Designing a minibinder against a bacterial 2Fe-2S ferredoxin domain

This site poses a problem of mixed chemistry: acidic side chains, nonpolar side chains and loop backbone lie close together, and a binder must compensate for the water it displaces from polar groups. The target is a bacterial 2Fe-2S ferredoxin-type domain-containing protein, and the binder is a helical minibinder of 80 residues. Every structure and binding outcome here is computed rather than measured.

Target sequence: MPIVIFELPDGTQRKVTADSGTVLMQAAVSNGVDGIVAECGGNASCATCHVYVDERHGERVGPPNDVEDEMLDFTAAERRPTSRLSCQVQVSDALDGLVVHIPQEQV

Starting binder: GVSEKDMERMYRELKAVEGSEELFARRAQRIANYIGEHGSRETLKRFFKKYIKRFSVKLQRIFSKIAIPVFMEMRAREAQ

Predicted complex (target, then binder):
């Protein structure tokens, strides 16, 4: 069962166990992780679930899709090459141990 | 369309009320709607990157919450 690690801006880590196929944002919200807000109903139509994928894991997650790519230009935090919207990332066995960083601007 | 001079004026209108979240939101809504009617998705993105990013994070979030629905409506129109 995959474990995902949300690192808060203060360095606190929240380790979350999630079933494969769970949306990363949902895993965070369901486990009370601060700094990720689920405002959209199911599409990448909000910019409040922004995370930075840890550079050690960047290739494992892949690039944002077209809608996500456009929404990443509206986040309060600076967009980086590692930026993703967590509502567009699914937890999988291949992502076990994934670390994502919550931007300072979201907390 | 929406010219660079238009965008500079819109920025100054927002700057003039940056001390009031309520007034900022009202003007932001009017500006976003205007760009939605007379500009393009690229215009709205460029306005955000060039001008909105100059404001505090709190004001940027206020603007993006207003602008994203407009942007999505524009996106839906272009998909037709």
């Amino acid at each position: 069962m995959p474990i995902v690690i949300f690192e808060l801006p203060d360095g606190t880590q929240r380790k979350v166990t999630a079933d494969s196929g769970t949306v990363l944002m949902q895993a965070a919200v369901s486990n009370g992780v601060d700094g990720i807000v689920a405002e959209c109903g199911g599409n990448a139509s909000c910019a409040t679930c922004h995370v930075y994928v840890d550079e050690r894991h960047g290739e494992r997650v892949g690039p944002p899709n077209d809608v996500e790519d456009e929404m990443l230009d509206f986040t309060a935090a600076e967009r980086r090459p590692t930026s993703r919207l967590s509502c567009q990332v699914q937890v999988s066995d291949a992502l076990d141990g994934l670390v994502v960083h919550i931007p300072q601007e979201q907390v | 369309g929406v010219s660079e001079k238009d965008m500079e004026r819109m920025y100054r209108e927002l700057k003039a009320v940056e001390g009031s979240e309520e007034l900022f939101a009202r003007r932001a809504q009017r500006i976003a709607n205007y760009i939605g009617e007379h500009g393009s998705r690229e215009t709205l993105k460029r306005f955000f990157k060039k001008y909105i990013k100059r404001f505090s994070v709190k004001l940027q979030r206020i603007f993006s919450k207003i602008a994203i629905p407009v942007f999505m409506e524009m996106r839906a129109r272009e998909a037709q």

Mutations always refer to the binder, and each mutant is made from, and compared with, the best design so far.

F71V shrinks a helix 4 residue that lies against target E70, M71 and F74. The binder bearing it is predicted to outperform the starting design, and F71V is kept. Valine retains those neighbours, while binder R41 and K45 settle against target E70, with K45 adding a salt bridge. The smaller side chain probably lets helix 3 approach more closely.

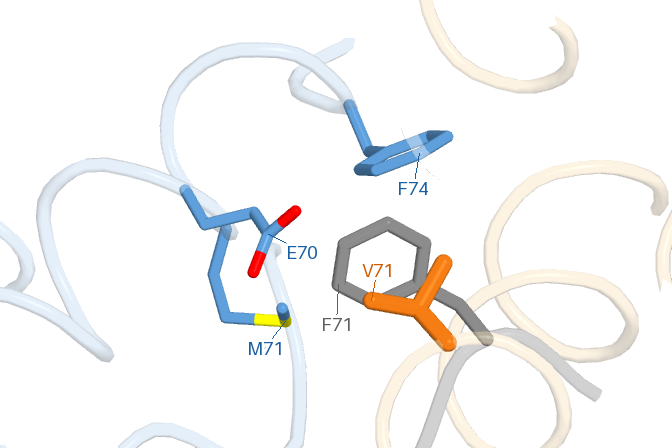
F71V beside target E70, M71 and F74, with the old side chain gray, the new one orange and target residues blue. Only one of the repeated predictions is pictured each time, with dashes for its possible hydrogen bonds; the text follows the consensus of the predictions, so the two can differ.

F48Q/R75D replaces a helix 3 phenylalanine touching target F74 and T75, and a helix 4 arginine that touches target V67 and salt-bridges E70. The pair appears highly detrimental to predicted binding and is dropped. No reliable complex emerges, plausibly because a nonpolar contact is lost and an acid now faces an acid.

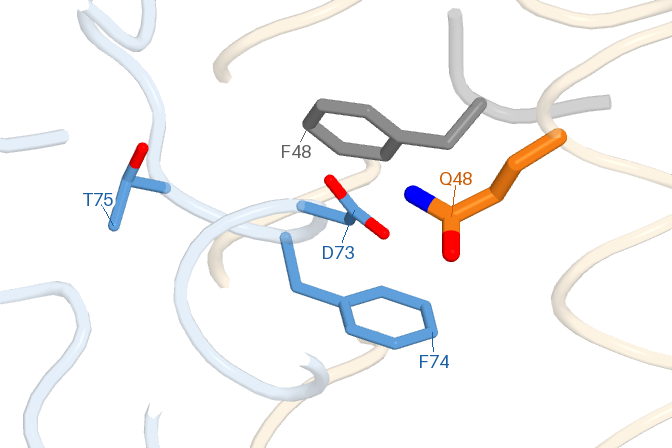
F48Q with target D73, F74 and T75.

G36A/K65R alters a helix 2 glycine with no stable target contact and a helix 4 lysine that rests on and salt-bridges target E39. Binding is expected to stay about level, and the mutant is not adopted. Arginine keeps the salt bridge, which may explain the tolerance.

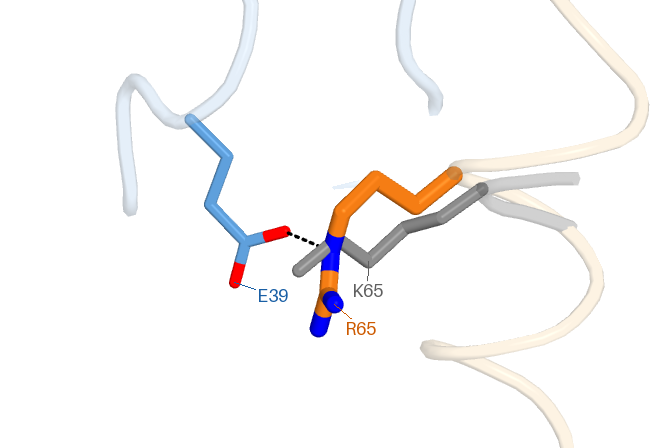
K65R with target E39.

R75W changes only the arginine that meets target V67 and E70. Predicted binding suffers, so R75 stays. Tryptophan lies against target D66, V67 and E70, and binder K45 gains a salt bridge to target D73, but the bridge from position 75 is gone. Bulk seems a poor substitute for positive charge on this acidic patch.

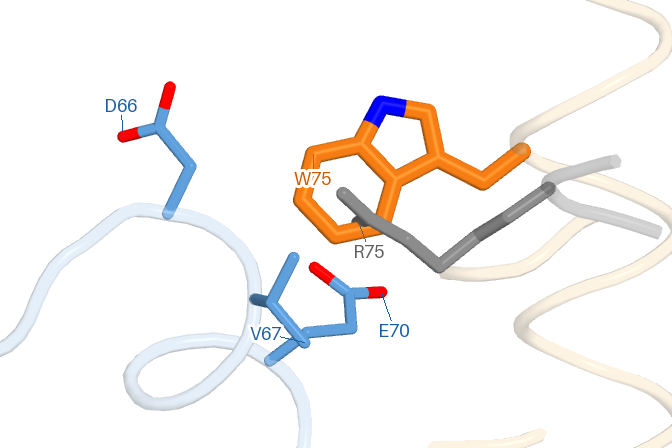
R75W with target D66, V67 and E70.

F48E/R75Y again replaces the ring on target F74 and T75 and the arginine on target V67 and E70. Modelled affinity decreases sharply, and the mutant is discarded. Its placement is uncertain, but the likely costs are a carboxylate beside a nonpolar ring and a missing salt bridge.

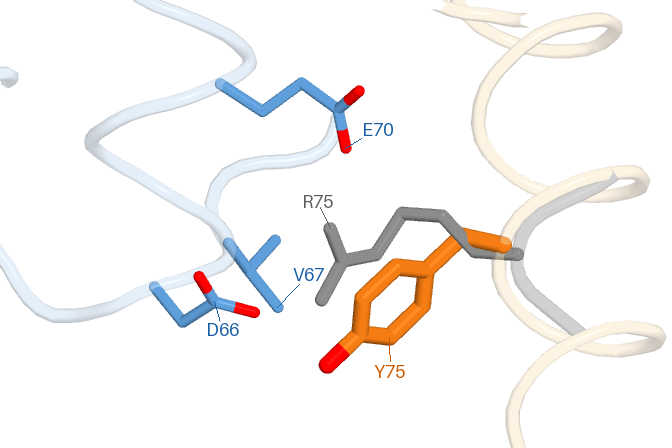
R75Y, overlaid on the earlier design's pose, with target D66, V67 and E70.

S64Y/I68S changes adjacent turns of helix 4, where serine hydrogen-bonds to the backbone of target F74 and isoleucine touches target S45, C46, M71 and F74. This binder is predicted to outperform the best design so far, and both mutations are carried forward. Tyrosine hydrogen-bonds to the backbone of target A44 and spans S45, C46, A47, M71, F74 and T75, while the new serine still meets target S45 and M71. The smaller residue may make room for the ring, though their contributions are not separated.

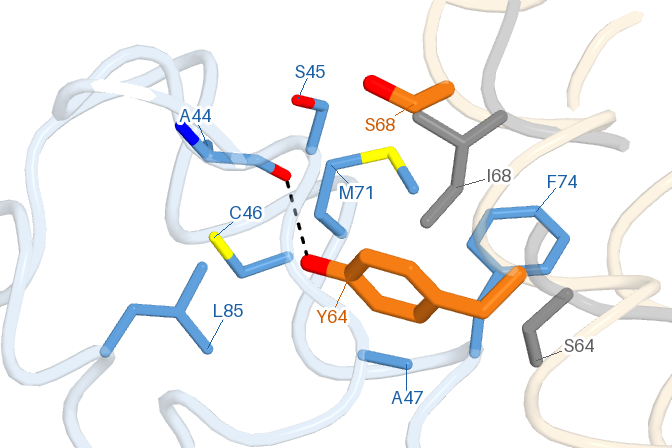
S64Y/I68S with target A44, S45, C46, A47, M71, F74 and L85.

F48N/Q60F replaces the phenylalanine now touching target D73, F74 and T75, and a helix 4 glutamine on target A76. The pair appears very harmful to computed binding and is rejected. Asparagine touches only target F74, hydrogen-bonding to its backbone, and the new phenylalanine meets target T75 and A76. Binder V57 and R61 lose target E105. A ring at 60 apparently cannot replace one at 48, or is itself disruptive.

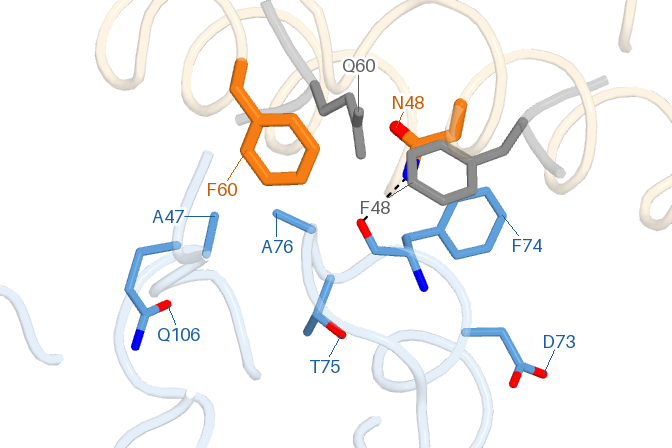
F48N/Q60F with target A47, D73, F74, T75, A76 and Q106.

Y34K changes a helix 2 residue with no lasting target contact. Binding is expected to remain roughly level, and Y34 stays. Lysine also makes no stable contact, which probably accounts for the indifference.

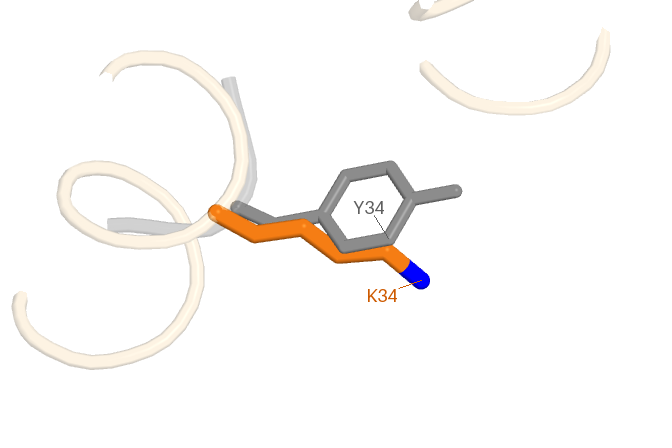
Y34K, with no target residue near enough to draw.

N33D/G36A alters two helix 2 residues, neither in steady contact with the target. Predicted binding improves, and both mutations are kept. Neither new residue engages the target, although binder M72 gains target N43 and binder R75 regains a salt bridge to target E70. Direct contacts do not explain the result; alanine might stabilize the helix, but neither mutation is tested alone.

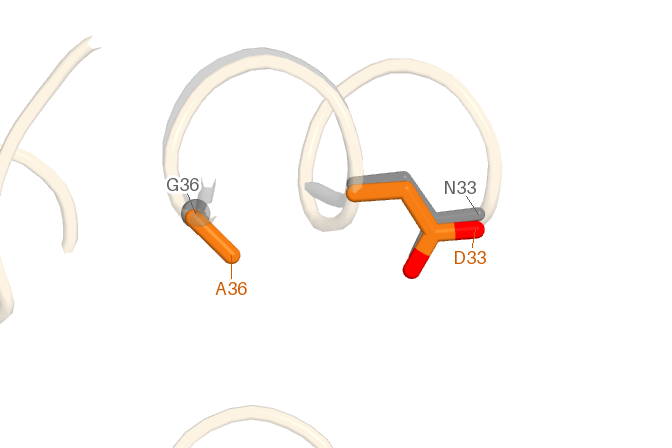
N33D/G36A, with no target residue near enough to draw.

S68D/R75E replaces the serine that touches target S45 and M71 and now hydrogen-bonds to the A44 backbone, plus the arginine on target D66, V67 and E70. Computed affinity falls steeply, and the mutant is dropped. No dependable binding mode is found. Aspartate is probably costly to bury against the loop, and glutamate would repel the target's acids.

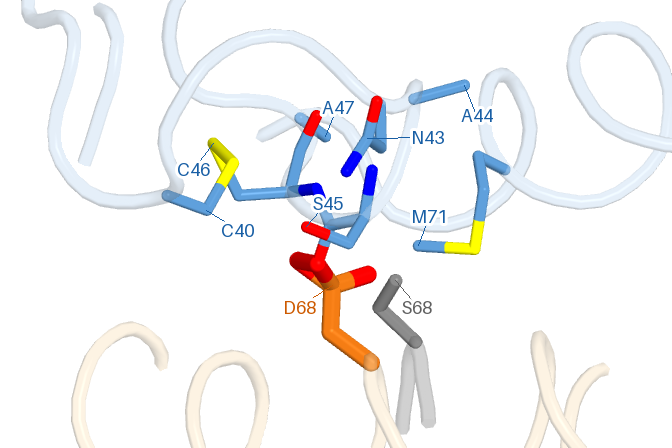
S68D with target C40, N43, A44, S45, C46, A47 and M71.

K49H/F63T changes a helix 3 lysine that grazes target D73 and a helix 4 phenylalanine resting on target F74. This binder is predicted to fall far short of the best design so far and is set aside. It cannot be placed reliably. Lost nonpolar cover for target F74 is a plausible cause, though K49H may contribute.

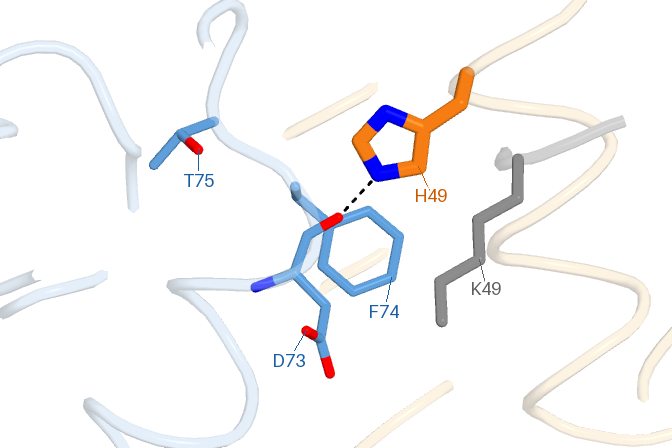
K49H with target D73, F74 and T75.

Y64S/S68I restores the starting residues at two positions that both bond to the backbone of target A44 and touch S45 and M71. The reversal appears strongly detrimental to modelled binding and is not kept. Serine bonds only to the backbone of target F74, and isoleucine touches target S45, M71 and F74. The A44 bonds vanish, supporting the value of the tyrosine and serine as a pair.

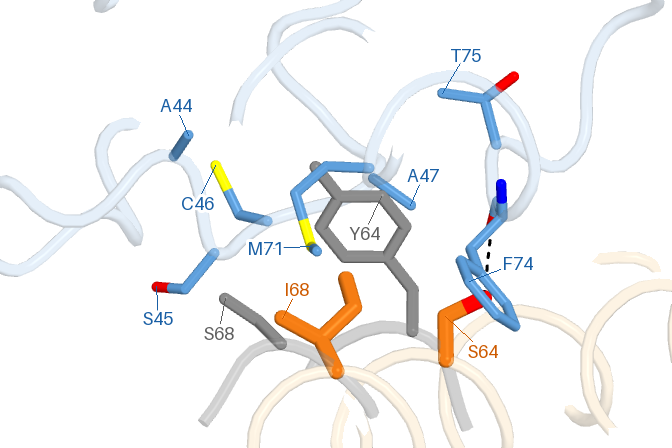
Y64S/S68I with target A44, S45, C46, A47, M71, F74 and T75.

Q60W/K65L replaces helix 4 residues touching target A76 and A47, respectively. Binding is expected to decrease greatly, and both originals stay. With no trustworthy complex, the cause is unclear; tryptophan may crowd the loop, and leucine removes a positive charge near an acidic surface.

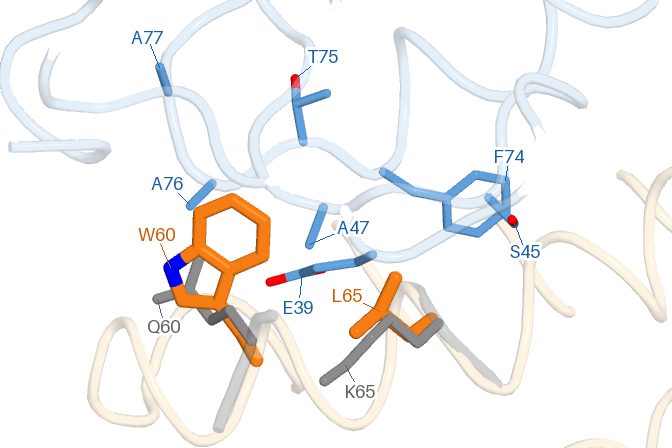
Q60W/K65L, overlaid on the earlier design's pose, with target E39, S45, A47, F74, T75, A76 and A77.

V71H changes the valine nestled against target E70, M71 and F74. Predicted binding suffers badly, so V71 stays. The binder finds no convincing position. Since phenylalanine also fares worse than valine, this spot seems to suit a small nonpolar side chain.

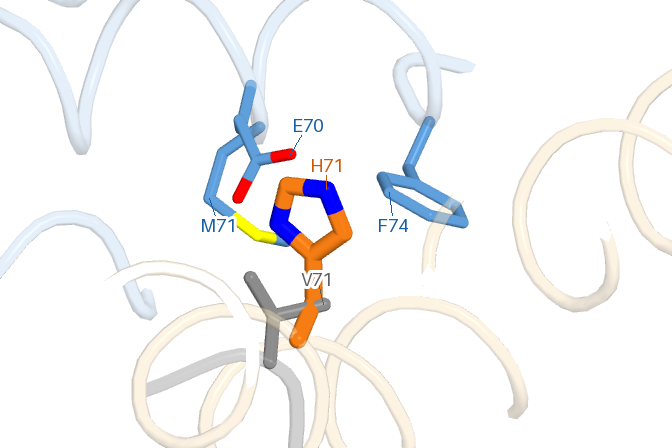
V71H, overlaid on the earlier design's pose, with target E70, M71 and F74.

S68T/R75Y alters the serine bonded to target A44 and the arginine paired with target E70. Predicted affinity drops markedly, and the mutant is rejected. Threonine keeps target S45 and M71 but loses the backbone bond, while tyrosine hydrogen-bonds to target D66 and gives up V67 and E70. Either change could be responsible.

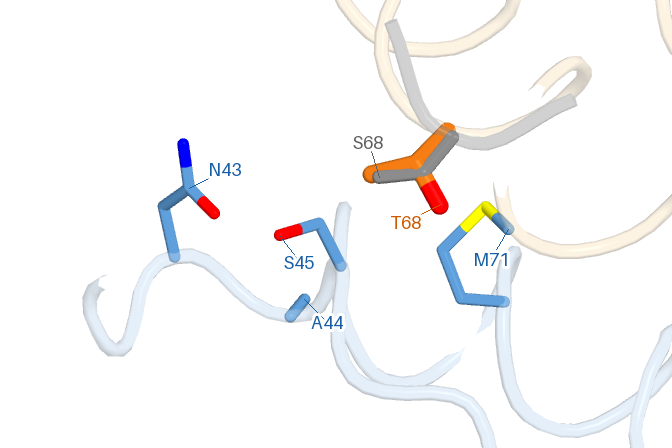
S68T with target N43, A44, S45 and M71.

K53L/R75D replaces a helix 3 lysine that hydrogen-bonds to the backbone of target A76, and the arginine bridging to target E70. This binder is computed to underperform the best design so far by a wide margin and is discarded. No clear complex forms in the model, perhaps because leucine cannot make the bond and aspartate brings repulsion.

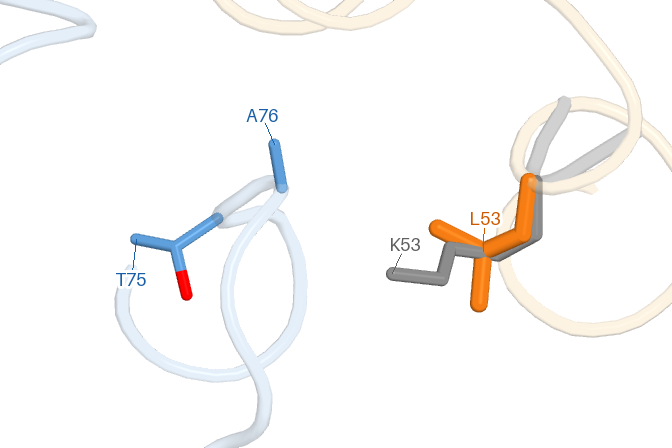
K53L, overlaid on the earlier design's pose, with target T75 and A76.

K53E/Y64L changes the lysine on target A76 and the tyrosine reaching from target A44 to F74 and T75. The pair appears severely detrimental to predicted binding and is dropped. The binding mode is unresolved, but neither new side chain can donate the original hydrogen bond, which may matter.

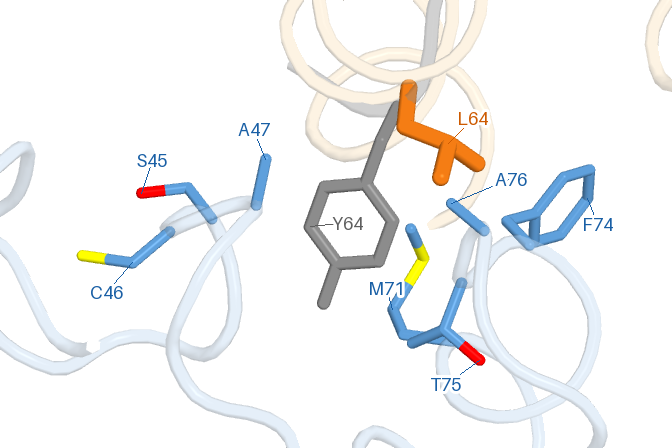
Y64L, overlaid on the earlier design's pose, with target S45, C46, A47, M71, F74, T75 and A76.

K53H/Y64V replaces the same partners of target A76 and A44. Binding is expected to weaken greatly, and neither mutation is kept. Histidine bonds to the backbone of target T75 instead, valine reaches only target C46 and F74, and binder F63 and A67 lose target F74. Valine is probably too short to fill the tyrosine's space.

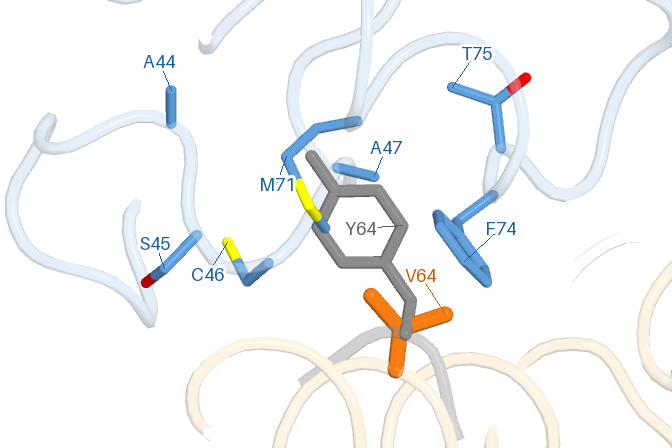
Y64V with target A44, S45, C46, A47, M71, F74 and T75.

R41A/Q60E changes a helix 3 arginine salt-bridged to target E70 and the glutamine on target A76. Modelled binding suffers heavily, and the mutant is set aside. No credible placement remains, possibly because a salt bridge is removed and both mutations shift the binder's charge in the negative direction.

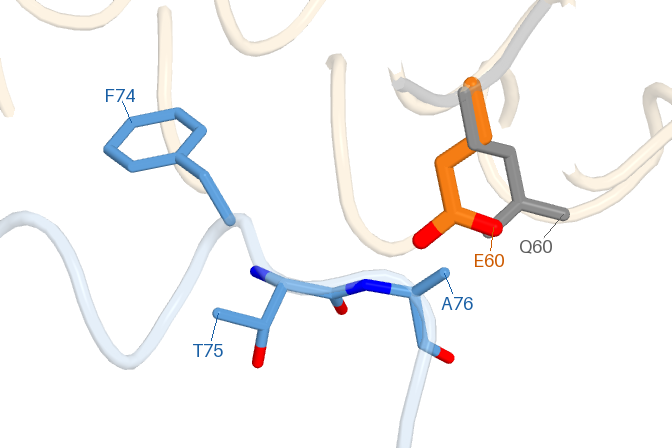
Q60E, overlaid on the earlier design's pose, with target F74, T75 and A76.

The best design overall carries N33D/G36A/S64Y/I68S/F71V. It is predicted to bind far better than the start, and its interface is modelled with confidence.

Final binder: GVSEKDMERMYRELKAVEGSEELFARRAQRIADYIAEHGSRETLKRFFKKYIKRFSVKLQRIFYKIASPVVMEMRAREAQ

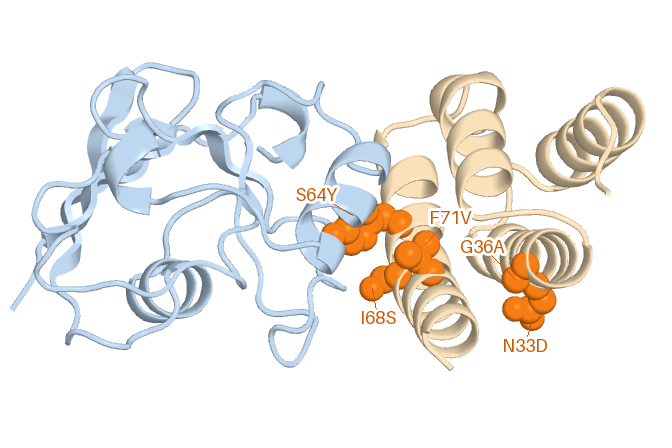
The final complex, with the target pale blue, the binder pale orange and side chains that differ from the start as orange spheres.

The predictions favor a binder whose helices 3 and 4 surround target F74 with nonpolar groups, supplied by L44, F48, F63, Y64, A67 and V71. Binder position 71 does best small and nonpolar. Tyrosine at 64 together with serine at 68 covers the target's A44 to A47 loop and hydrogen-bonds to its backbone. Around this core, the predictions favor positive side chains: binder R41, K45 and R75 at target E70, K45 also at D73, and K53 at the A76 backbone. Away from the interface, binder D33 and A36 are favored as a pair.

The predictions argue against a ring at binder position 71 and against losing the arginine at 75. On the weaker evidence of double mutants, they also discourage polar replacements for F48 or F63, smaller residues at 64, substitutions at 53 or 60, and new acids anywhere on the binding face.